# A nanobody against an aromatic patch on a Haliotis PI3K regulatory subunit

The landmark of this site was a tyrosine, the last of three in a row on a helix, with a threonine-rich loop just beyond it. The target was phosphatidylinositol 3-kinase regulatory subunit gamma-like isoform X1 from Haliotis, possibly just one domain of it. Every structure and effect described here came from computer prediction rather than measurement.

Target sequence: MHANGVKSSDDNMSDSHSYWAAIYYNSSNRDKANDIIRQLAEDGVFLVRDGTQGDKVLVVYADNKPRKFRIENVQGKYCLESNHEVVYSSVEELLHYYYTTFLPHYNVYLTTPFQLHPRFSSDMMW

Starting nanobody: QVQLQESGGGLVQAGGSLRLSCAASGSISSIDLMGWYRQAPGKQRELVAAINSGGQPEYANSVKGRFTISRDNAANTVYLQMNSLKPEDTAVYYCNVREISSNLLPDDYWGQGTQVTVSS

Predicted complex (target, then binder):
């Protein structure tokens, strides 16, 4: 029990359900989603919300503003609308790719799910 | 626990060069990204350069052509060669190591920072 487990302090998110709890903004209020990301104001901090067409939208702080990336789903294959060359079988895998590769049009990696950011508080959601 | 050992900072004249290094040790299963961020007084920490496990580098626009990042995967060490240094490069430089855990969340580890001061 005394072995230092690599990454053990961050393993409180144990599956895909826990991952979505950290990244998903469960509201159609787009202005509030932008406000959360703007208030955190750190490159790469992000959330995922629902879009108006049954799609998902990735909102990321980049170039001093919240930036939106539509996540397309074509027959169970997911990509960003702005980069059809990168395609995965799940949103989670797609986001994983962008942790280590710049987002389209910005020199920013995804970094921190919004609910895990040290300055996030539930007060920001109202 | 992951430990990061940074070295190579200091004082240098404009136009000079420095080489930063950062060695990661401890209980690390994989290193998906290694890189350098910097923070000048009154400014937010910003990415300088990073390199993924496949060896693909990315650079901030302000350092392209002057800085070169490389990594030694066997030694878990990242290097930043900084050439043609300018006073605007003055900052504390922080090593960053990223692992992506089995639960798909990124884990970031940070060095203590090393001062780079470029005098005119």
């Amino acid at each position: 029990m005394h072995a230092n487990g690599v990454k053990s302090s961050d393993d409180n998110m144990s599956d895909s359900h826990s991952y979505w709890a950290a990244i998903y903004y469960n509201s159609s209020n787009r202005d509030k989603a932008n406000d959360i990301i703007r208030q955190l104001a750190e490159d790469g901090v992000f959330l995922v919300r629902d879009g108006t067409q049954g799609d998902k939208v990735l909102v990321v702080y980049a170039d001093n503003k919240p930036r939106k990336f539509r996540i397309e789903n074509v027959q169970g294959k997911y990509c960003l609308e702005s980069n059809h060359e990168v395609v995965y079988s799940s949103v989670e895998e797609l986001l994983h790719y962008y942790y280590t590769t710049f987002l389209p049009h910005y020199n920013v990696y995804l970094t921190t799910p919004f609910q895990l950011h040290p300055r996030f508080s539930s007060d920001m959601m109202w | 626990q992951v430990q990061l050992q940074e070295s190579g900072g200091g004082l240098v004249q404009a136009g000079g060069s420095l080489r930063l290094s950062c060695a990661a040790s401890g209980s690390i299963s994989s290193i998906d990204l290694m890189g350098w961020y910097r923070q000048a007084p009154g400014k937010q920490r910003e990415l300088v350069a990073a390199i993924n496990s496949g060896g693909q580098p990315e650079y901030a626009n302000s350092v392209k052509g002057r800085f070169t990042i490389s990594r030694d995967n066997a030694a878990n060490t990242v290097y930043l060669q900084m050439n043609s240094l300018k006073p605007e490069d003055t900052a504390v430089y922080y090593c960053n190591v990223r692992e992506i855990s089995s639960n798909l969340l990124p884990d970031d580890y940070w060095g203590q920072g090393t001062q780079v001061t470029v005098s005119s």

That tyrosine was the target's Y99. Numbering runs sequentially along each chain, without an antibody scheme. Every edit was to the nanobody, and each variant was compared with the working design, the best one up to that point.

## CDR1 and the far end of CDR3

Changing S to N at position 29, in CDR1, was predicted to leave binding about the same. Neither side chain made steady contact with the target, so swapping these small polar groups probably mattered little. The serine stayed.

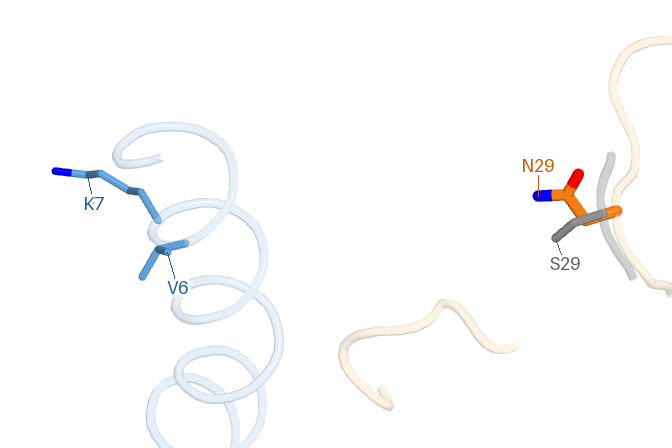
S to N at position 29 near target V6 and K7, with the old side chain gray, the new one orange and target residues blue. Throughout, dashed lines are the polar contacts of just the one model drawn; the text goes by what most predictions agree on, which may be fewer bonds.

S to D at position 29, combined with P to L at position 106 in CDR3, was predicted to weaken binding. The proline had rested against target Y99 and P113, and the variant had no reliable pose. Either the added charge or the loss of proline's rigidity could have been responsible.

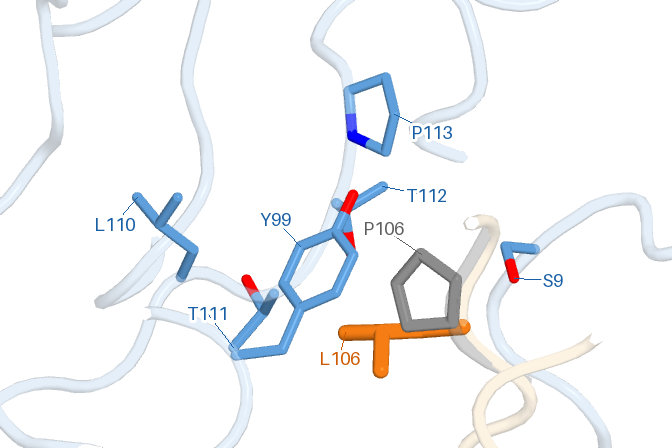
P to L at position 106, with target Y99 and L110 through P113.

Weaker binding was also predicted for N to D at position 103, in CDR3. The asparagine had hydrogen-bonded to the backbone of target M13 and packed against M13 and S14. The variant could not be placed confidently, but that stretch of the target is rich in aspartates and may have repelled another negative charge.

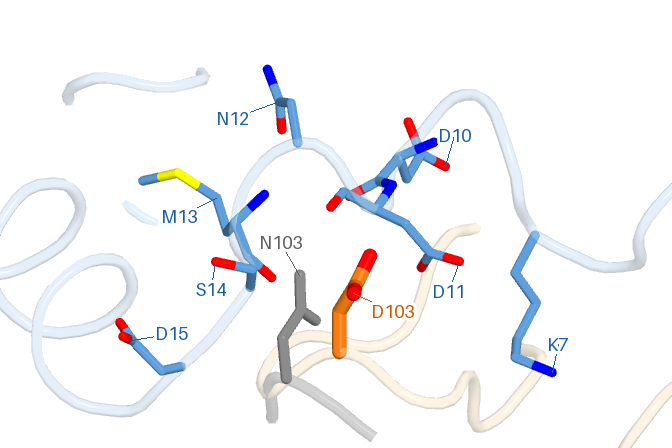
N to D at position 103, overlaid on the earlier pose, with target D10 through D15.

## CDR2, CDR3 and the helix-to-loop junction

G to R at position 54 in CDR2, together with S to R at position 102 in CDR3, was predicted to strengthen binding. Neither original residue had held a steady contact. R54 now reached far enough to hydrogen-bond to target T101, R102 found no regular partner, and the pose shifted. The new bond was a plausible cause, though neither edit was tested alone. Both entered the working design.

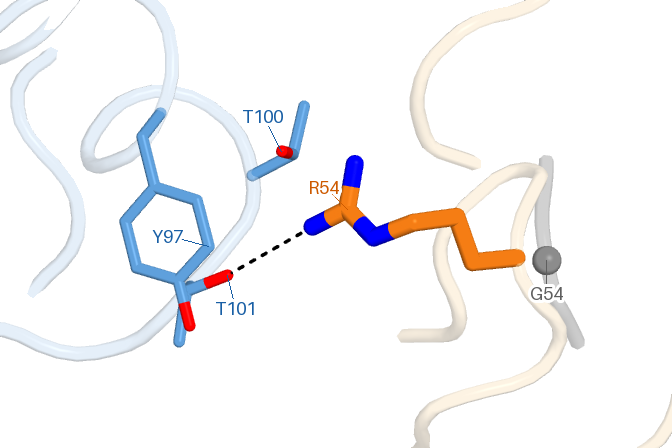
G to R at position 54, with target Y97, T100 and T101.

Next came R to Y at position 98 and R to N at position 102, both in CDR3, which were predicted to weaken binding sharply. R98 had hydrogen-bonded to the backbone of target Y99 and L110 and packed against T111, whereas R102 had no steady contact. No dependable pose emerged. A rigid tyrosine probably could not reproduce arginine's reach to the backbone, although the other edit may have contributed.

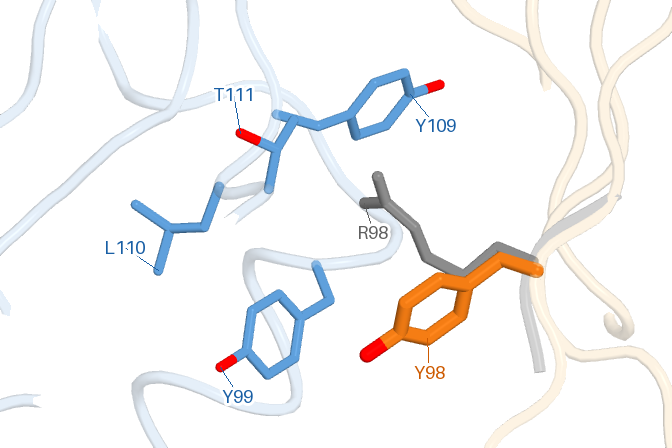
R to Y at position 98, overlaid on the earlier pose, with target Y99 and Y109 through T111.

Shortening two side chains, E to D at position 58 in CDR2 and I to V at position 100 in CDR3, made little difference to predicted binding. D58 still packed against target F102 and Y109, but traded a hydrogen bond to the F102 backbone for one to Y109. Valine covered target H96 and Y99 as isoleucine had. The working design was unchanged.

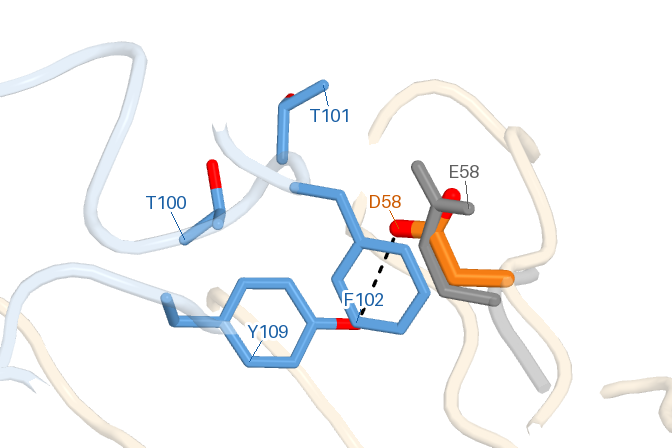
E to D at position 58, with target T100, T101, F102 and Y109.

L to Y at position 33 in CDR1, with I to F at position 100, was predicted to weaken binding greatly. L33 had sat against target T100 and Y109, and I100 against H96 and Y99. The variant lacked a trustworthy pose, perhaps because one or both aromatic rings needed more room than these surfaces offered.

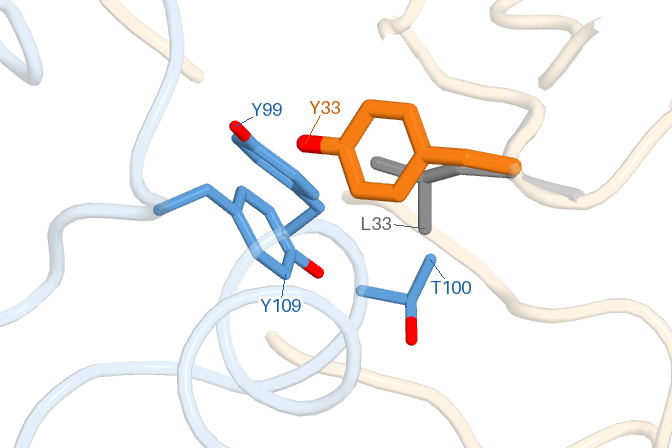
L to Y at position 33, overlaid on the earlier pose, with target Y99, T100 and Y109.

On its own, E to D at position 58 left predicted binding essentially level. The shorter acid again kept its packing and moved its hydrogen bond from the target's F102 backbone to Y109, apparently an even exchange. Glutamate remained in place.

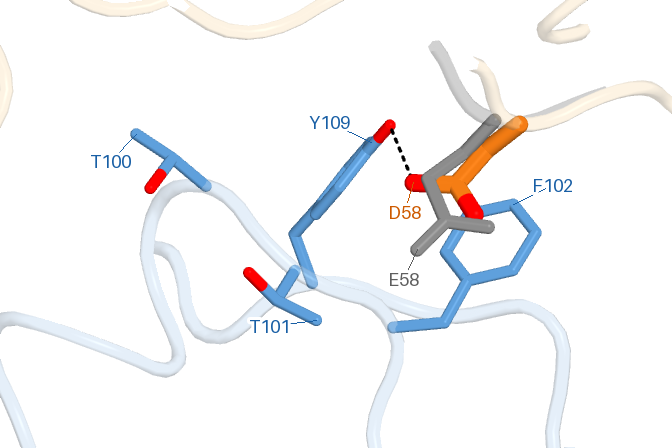
E to D at position 58 as a single edit, with target F102 and Y109.

## CDR3 between the helix and the threonine loop

P to R at position 106 was predicted to strengthen binding markedly. Proline had only packed against target Y99. Arginine lay along T111 and hydrogen-bonded to the T111 backbone and to T112, so its length and donor groups seemed well suited to this polar loop.

Nearby, the nanobody's L104 gained packing against target L95 and Y99, and its N103 backbone bonded to E92. R98 lost its bonds to the target backbone and L105 left target Y19. The edit was carried forward.

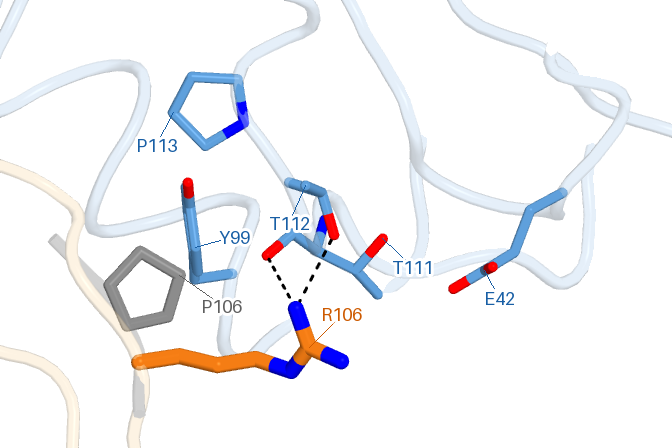
P to R at position 106, with target E42, Y99, T111, T112 and P113.

Two reversions, R to G at position 54 and R to P at position 106, were predicted to weaken binding severely. Glycine gave up R54's packing against target Y97 and its bonds to T100 and T101. Proline left T111 and T112 for Y99. The pose moved, and although R98 recovered its backbone bonds, that apparently did not compensate. Both arginines stayed.

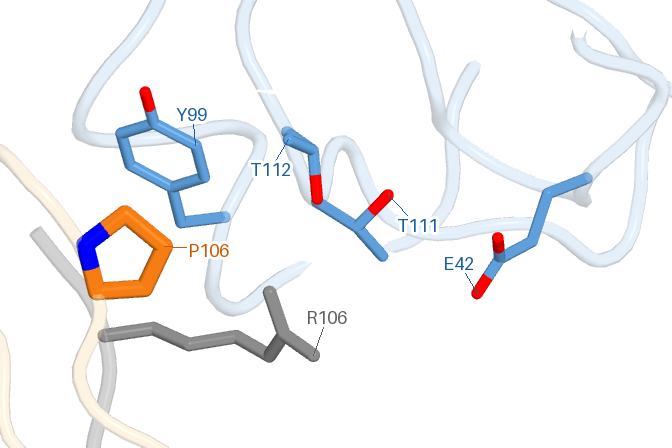
R to P at position 106, with target E42, Y99, T111 and T112.

R to G at position 102 plus N to G at position 103 also brought a steep drop in predicted binding. R102 had only grazed target E92, while N103 had packed against Y19 and bonded to E92 through its own backbone. The variant's placement was uncertain. Adjacent glycines may have made CDR3 too flexible to hold its shape.

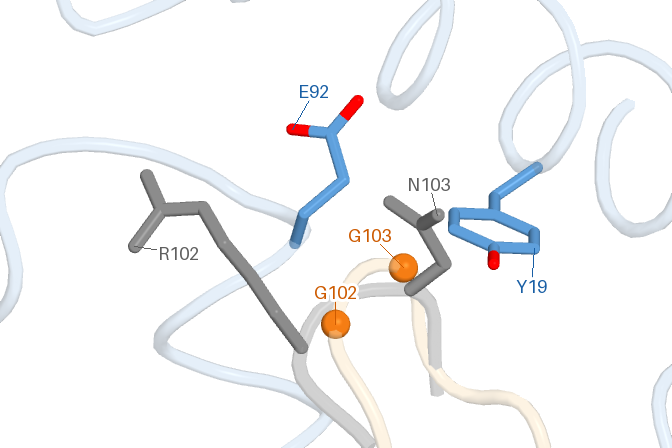
R to G at position 102 and N to G at position 103, with target Y19 and E92.

E to D at position 58, this time with N to Q at position 103, was predicted to strengthen binding, and both edits were kept. D58 retained its packing and now bonded to both the target's F102 backbone and Y109. Q103 merely brushed target S18 and Y19, without the earlier bond to E92. The nanobody's N52 gained a bond to target T101 as R54 lost one, and its A50 came off Y109.

D58 had been neutral in an earlier background and Q103 made little contact, so the gain could not be assigned to either.

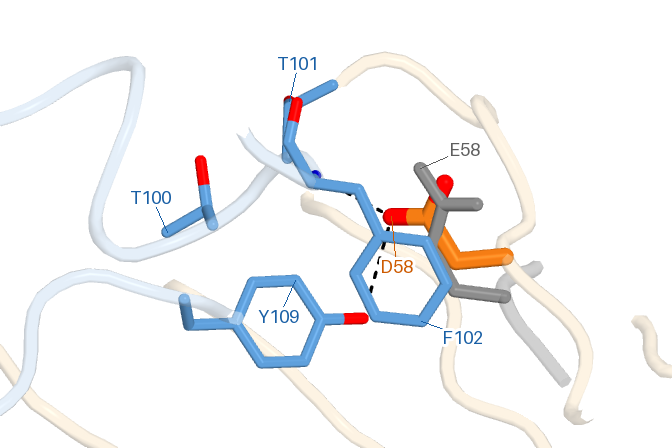
E to D at position 58, with target T100, T101, F102 and Y109.

Stronger binding was predicted for I to V at position 100 with L to I at position 105, both in CDR3. V100 kept the packing against target H96 and Y99 and added a bond from its backbone to H96. I105 packed against target L116, which leucine had scarcely reached. R98 regained its bond to the target's Y99 backbone, and R106 settled against Y99. The pair may have seated the loop more snugly, and it joined the working design.

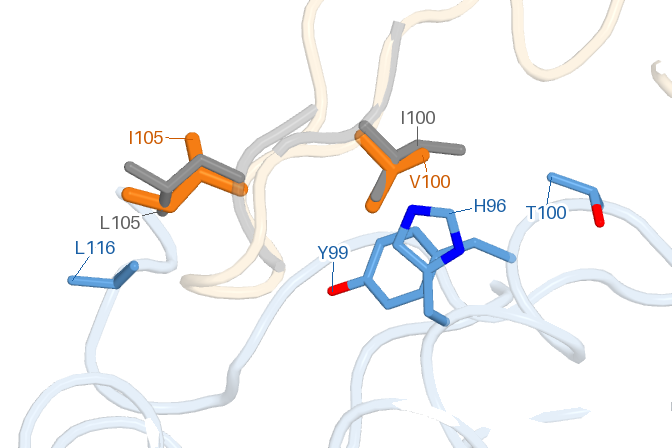
I to V at position 100 and L to I at position 105, with target H96, Y99, T100 and L116.

## The aromatic surface and its partners

V to R at position 100 was predicted to weaken binding substantially. Valine had fitted against the rings of target H96 and Y99, and with arginine no convincing pose was found. A long, charged side chain probably suited this spot poorly, given that compact hydrophobic ones had been accommodated.

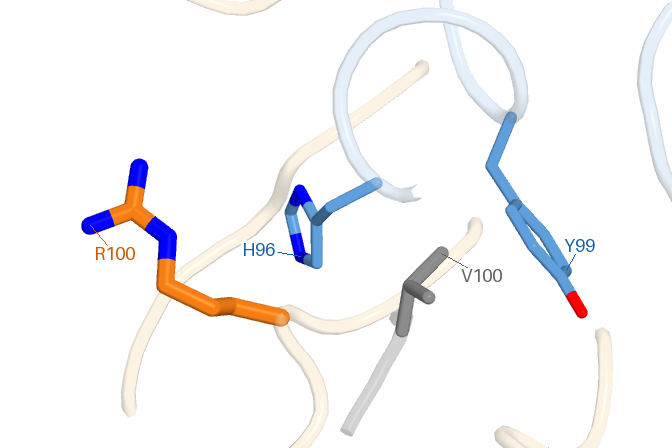
V to R at position 100, overlaid on the earlier pose, with target H96 and Y99.

Predicted binding fell heavily with L to E at position 33 and Y to L at position 59, in CDR2. L33 had covered target T100 and Y109, while Y59 lay only lightly against F102 and N107. The resulting pose was unreliable. Burying a charge in leucine's place could have been costly, but removing the tyrosine might also have disturbed CDR2.

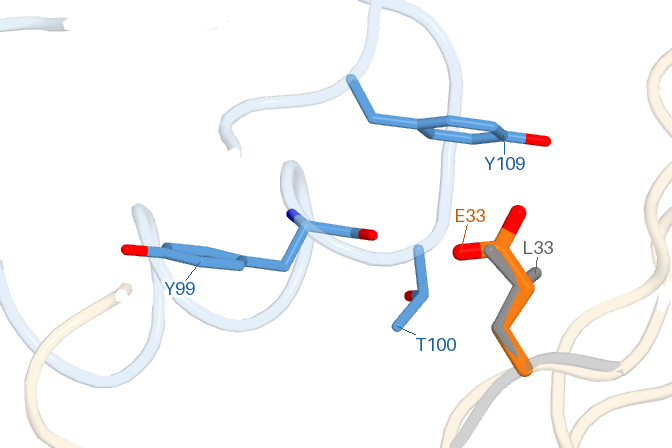
L to E at position 33, overlaid on the earlier pose, with target Y99, T100 and Y109.

N to Y at position 52 in CDR2, alongside L to F at position 104 in CDR3, was predicted to weaken binding drastically. N52 had bonded to the target's T100 backbone and to T101. L104 had nestled among target Y19, E92, L95, H96 and Y99. The variant could not be positioned with confidence, and either larger ring may have crowded a close fit.

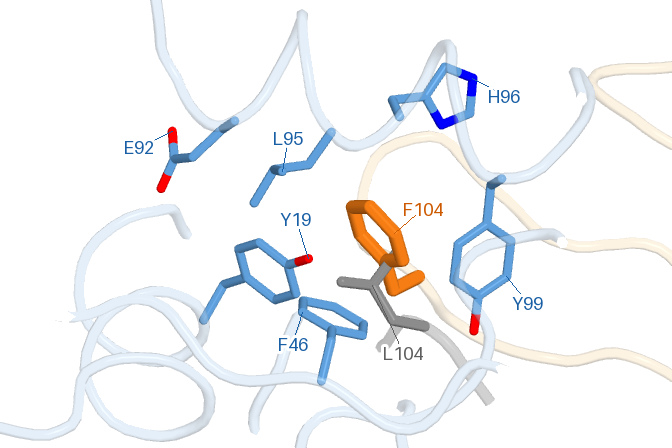
L to F at position 104, with target Y19, F46, E92, L95, H96 and Y99.

V to F at position 100 with R to K at position 106 was predicted to make binding much weaker. F100 still touched target Y99 but lost H96. K106 kept the packing against T111, but neither the contact with Y99 nor the bonds to T111 and T112. R98 also lost its bond to the target's Y99 backbone. Extra bulk at 100 and the loss of arginine's broad donor group were both plausible causes.

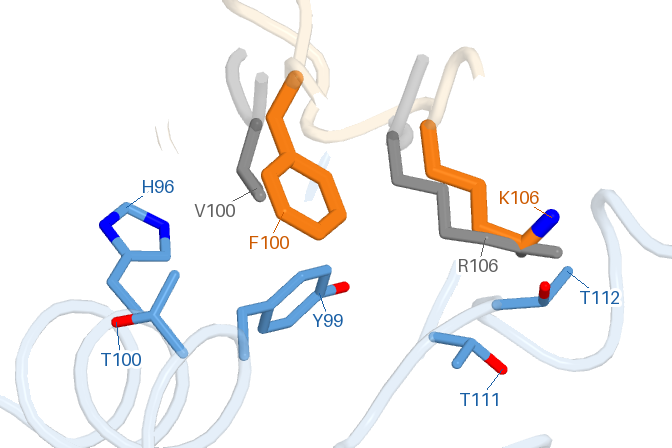
V to F at position 100 and R to K at position 106, with target H96, Y99, T100, T111 and T112.

## The interface as a whole

The best design overall carried R54, D58, V100, R102, Q103, I105 and R106. It had a confidently modelled interface and was predicted to bind far more strongly than the starting nanobody.

Final nanobody: QVQLQESGGGLVQAGGSLRLSCAASGSISSIDLMGWYRQAPGKQRELVAAINSRGQPDYANSVKGRFTISRDNAANTVYLQMNSLKPEDTAVYYCNVREVSRQLIRDDYWGQGTQVTVSS

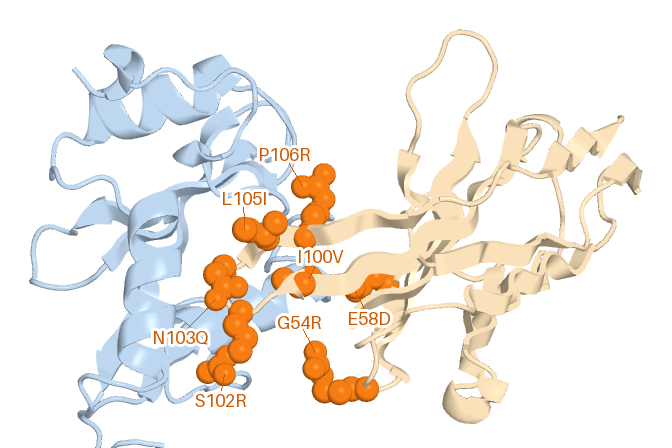
The final complex, with the target pale blue, the nanobody pale orange and side chains that differ from the start as orange spheres.

Around the target's helix, the predictions favored aliphatic side chains in CDR3: V100 against H96 and Y99, L104 between Y19 and the helix, and I105 against L116. The nanobody's L33 and L47 covered target Y109.

At the polar edges they favored hydrogen-bonding groups. The clearest single gain was arginine at 106, reaching target T111 and T112. R98 met the target's Y99 backbone, N52 and R54 engaged the T100 and T101 junction, and D58 bonded to F102 and Y109.

The predictions disfavored arginine at 100 and aspartate at 103. On the less certain evidence of paired edits, they also argued against aromatic rings at 33, 52, 98, 100 and 104, an acid at 33, lysine at 106, and adjacent glycines at 102 and 103.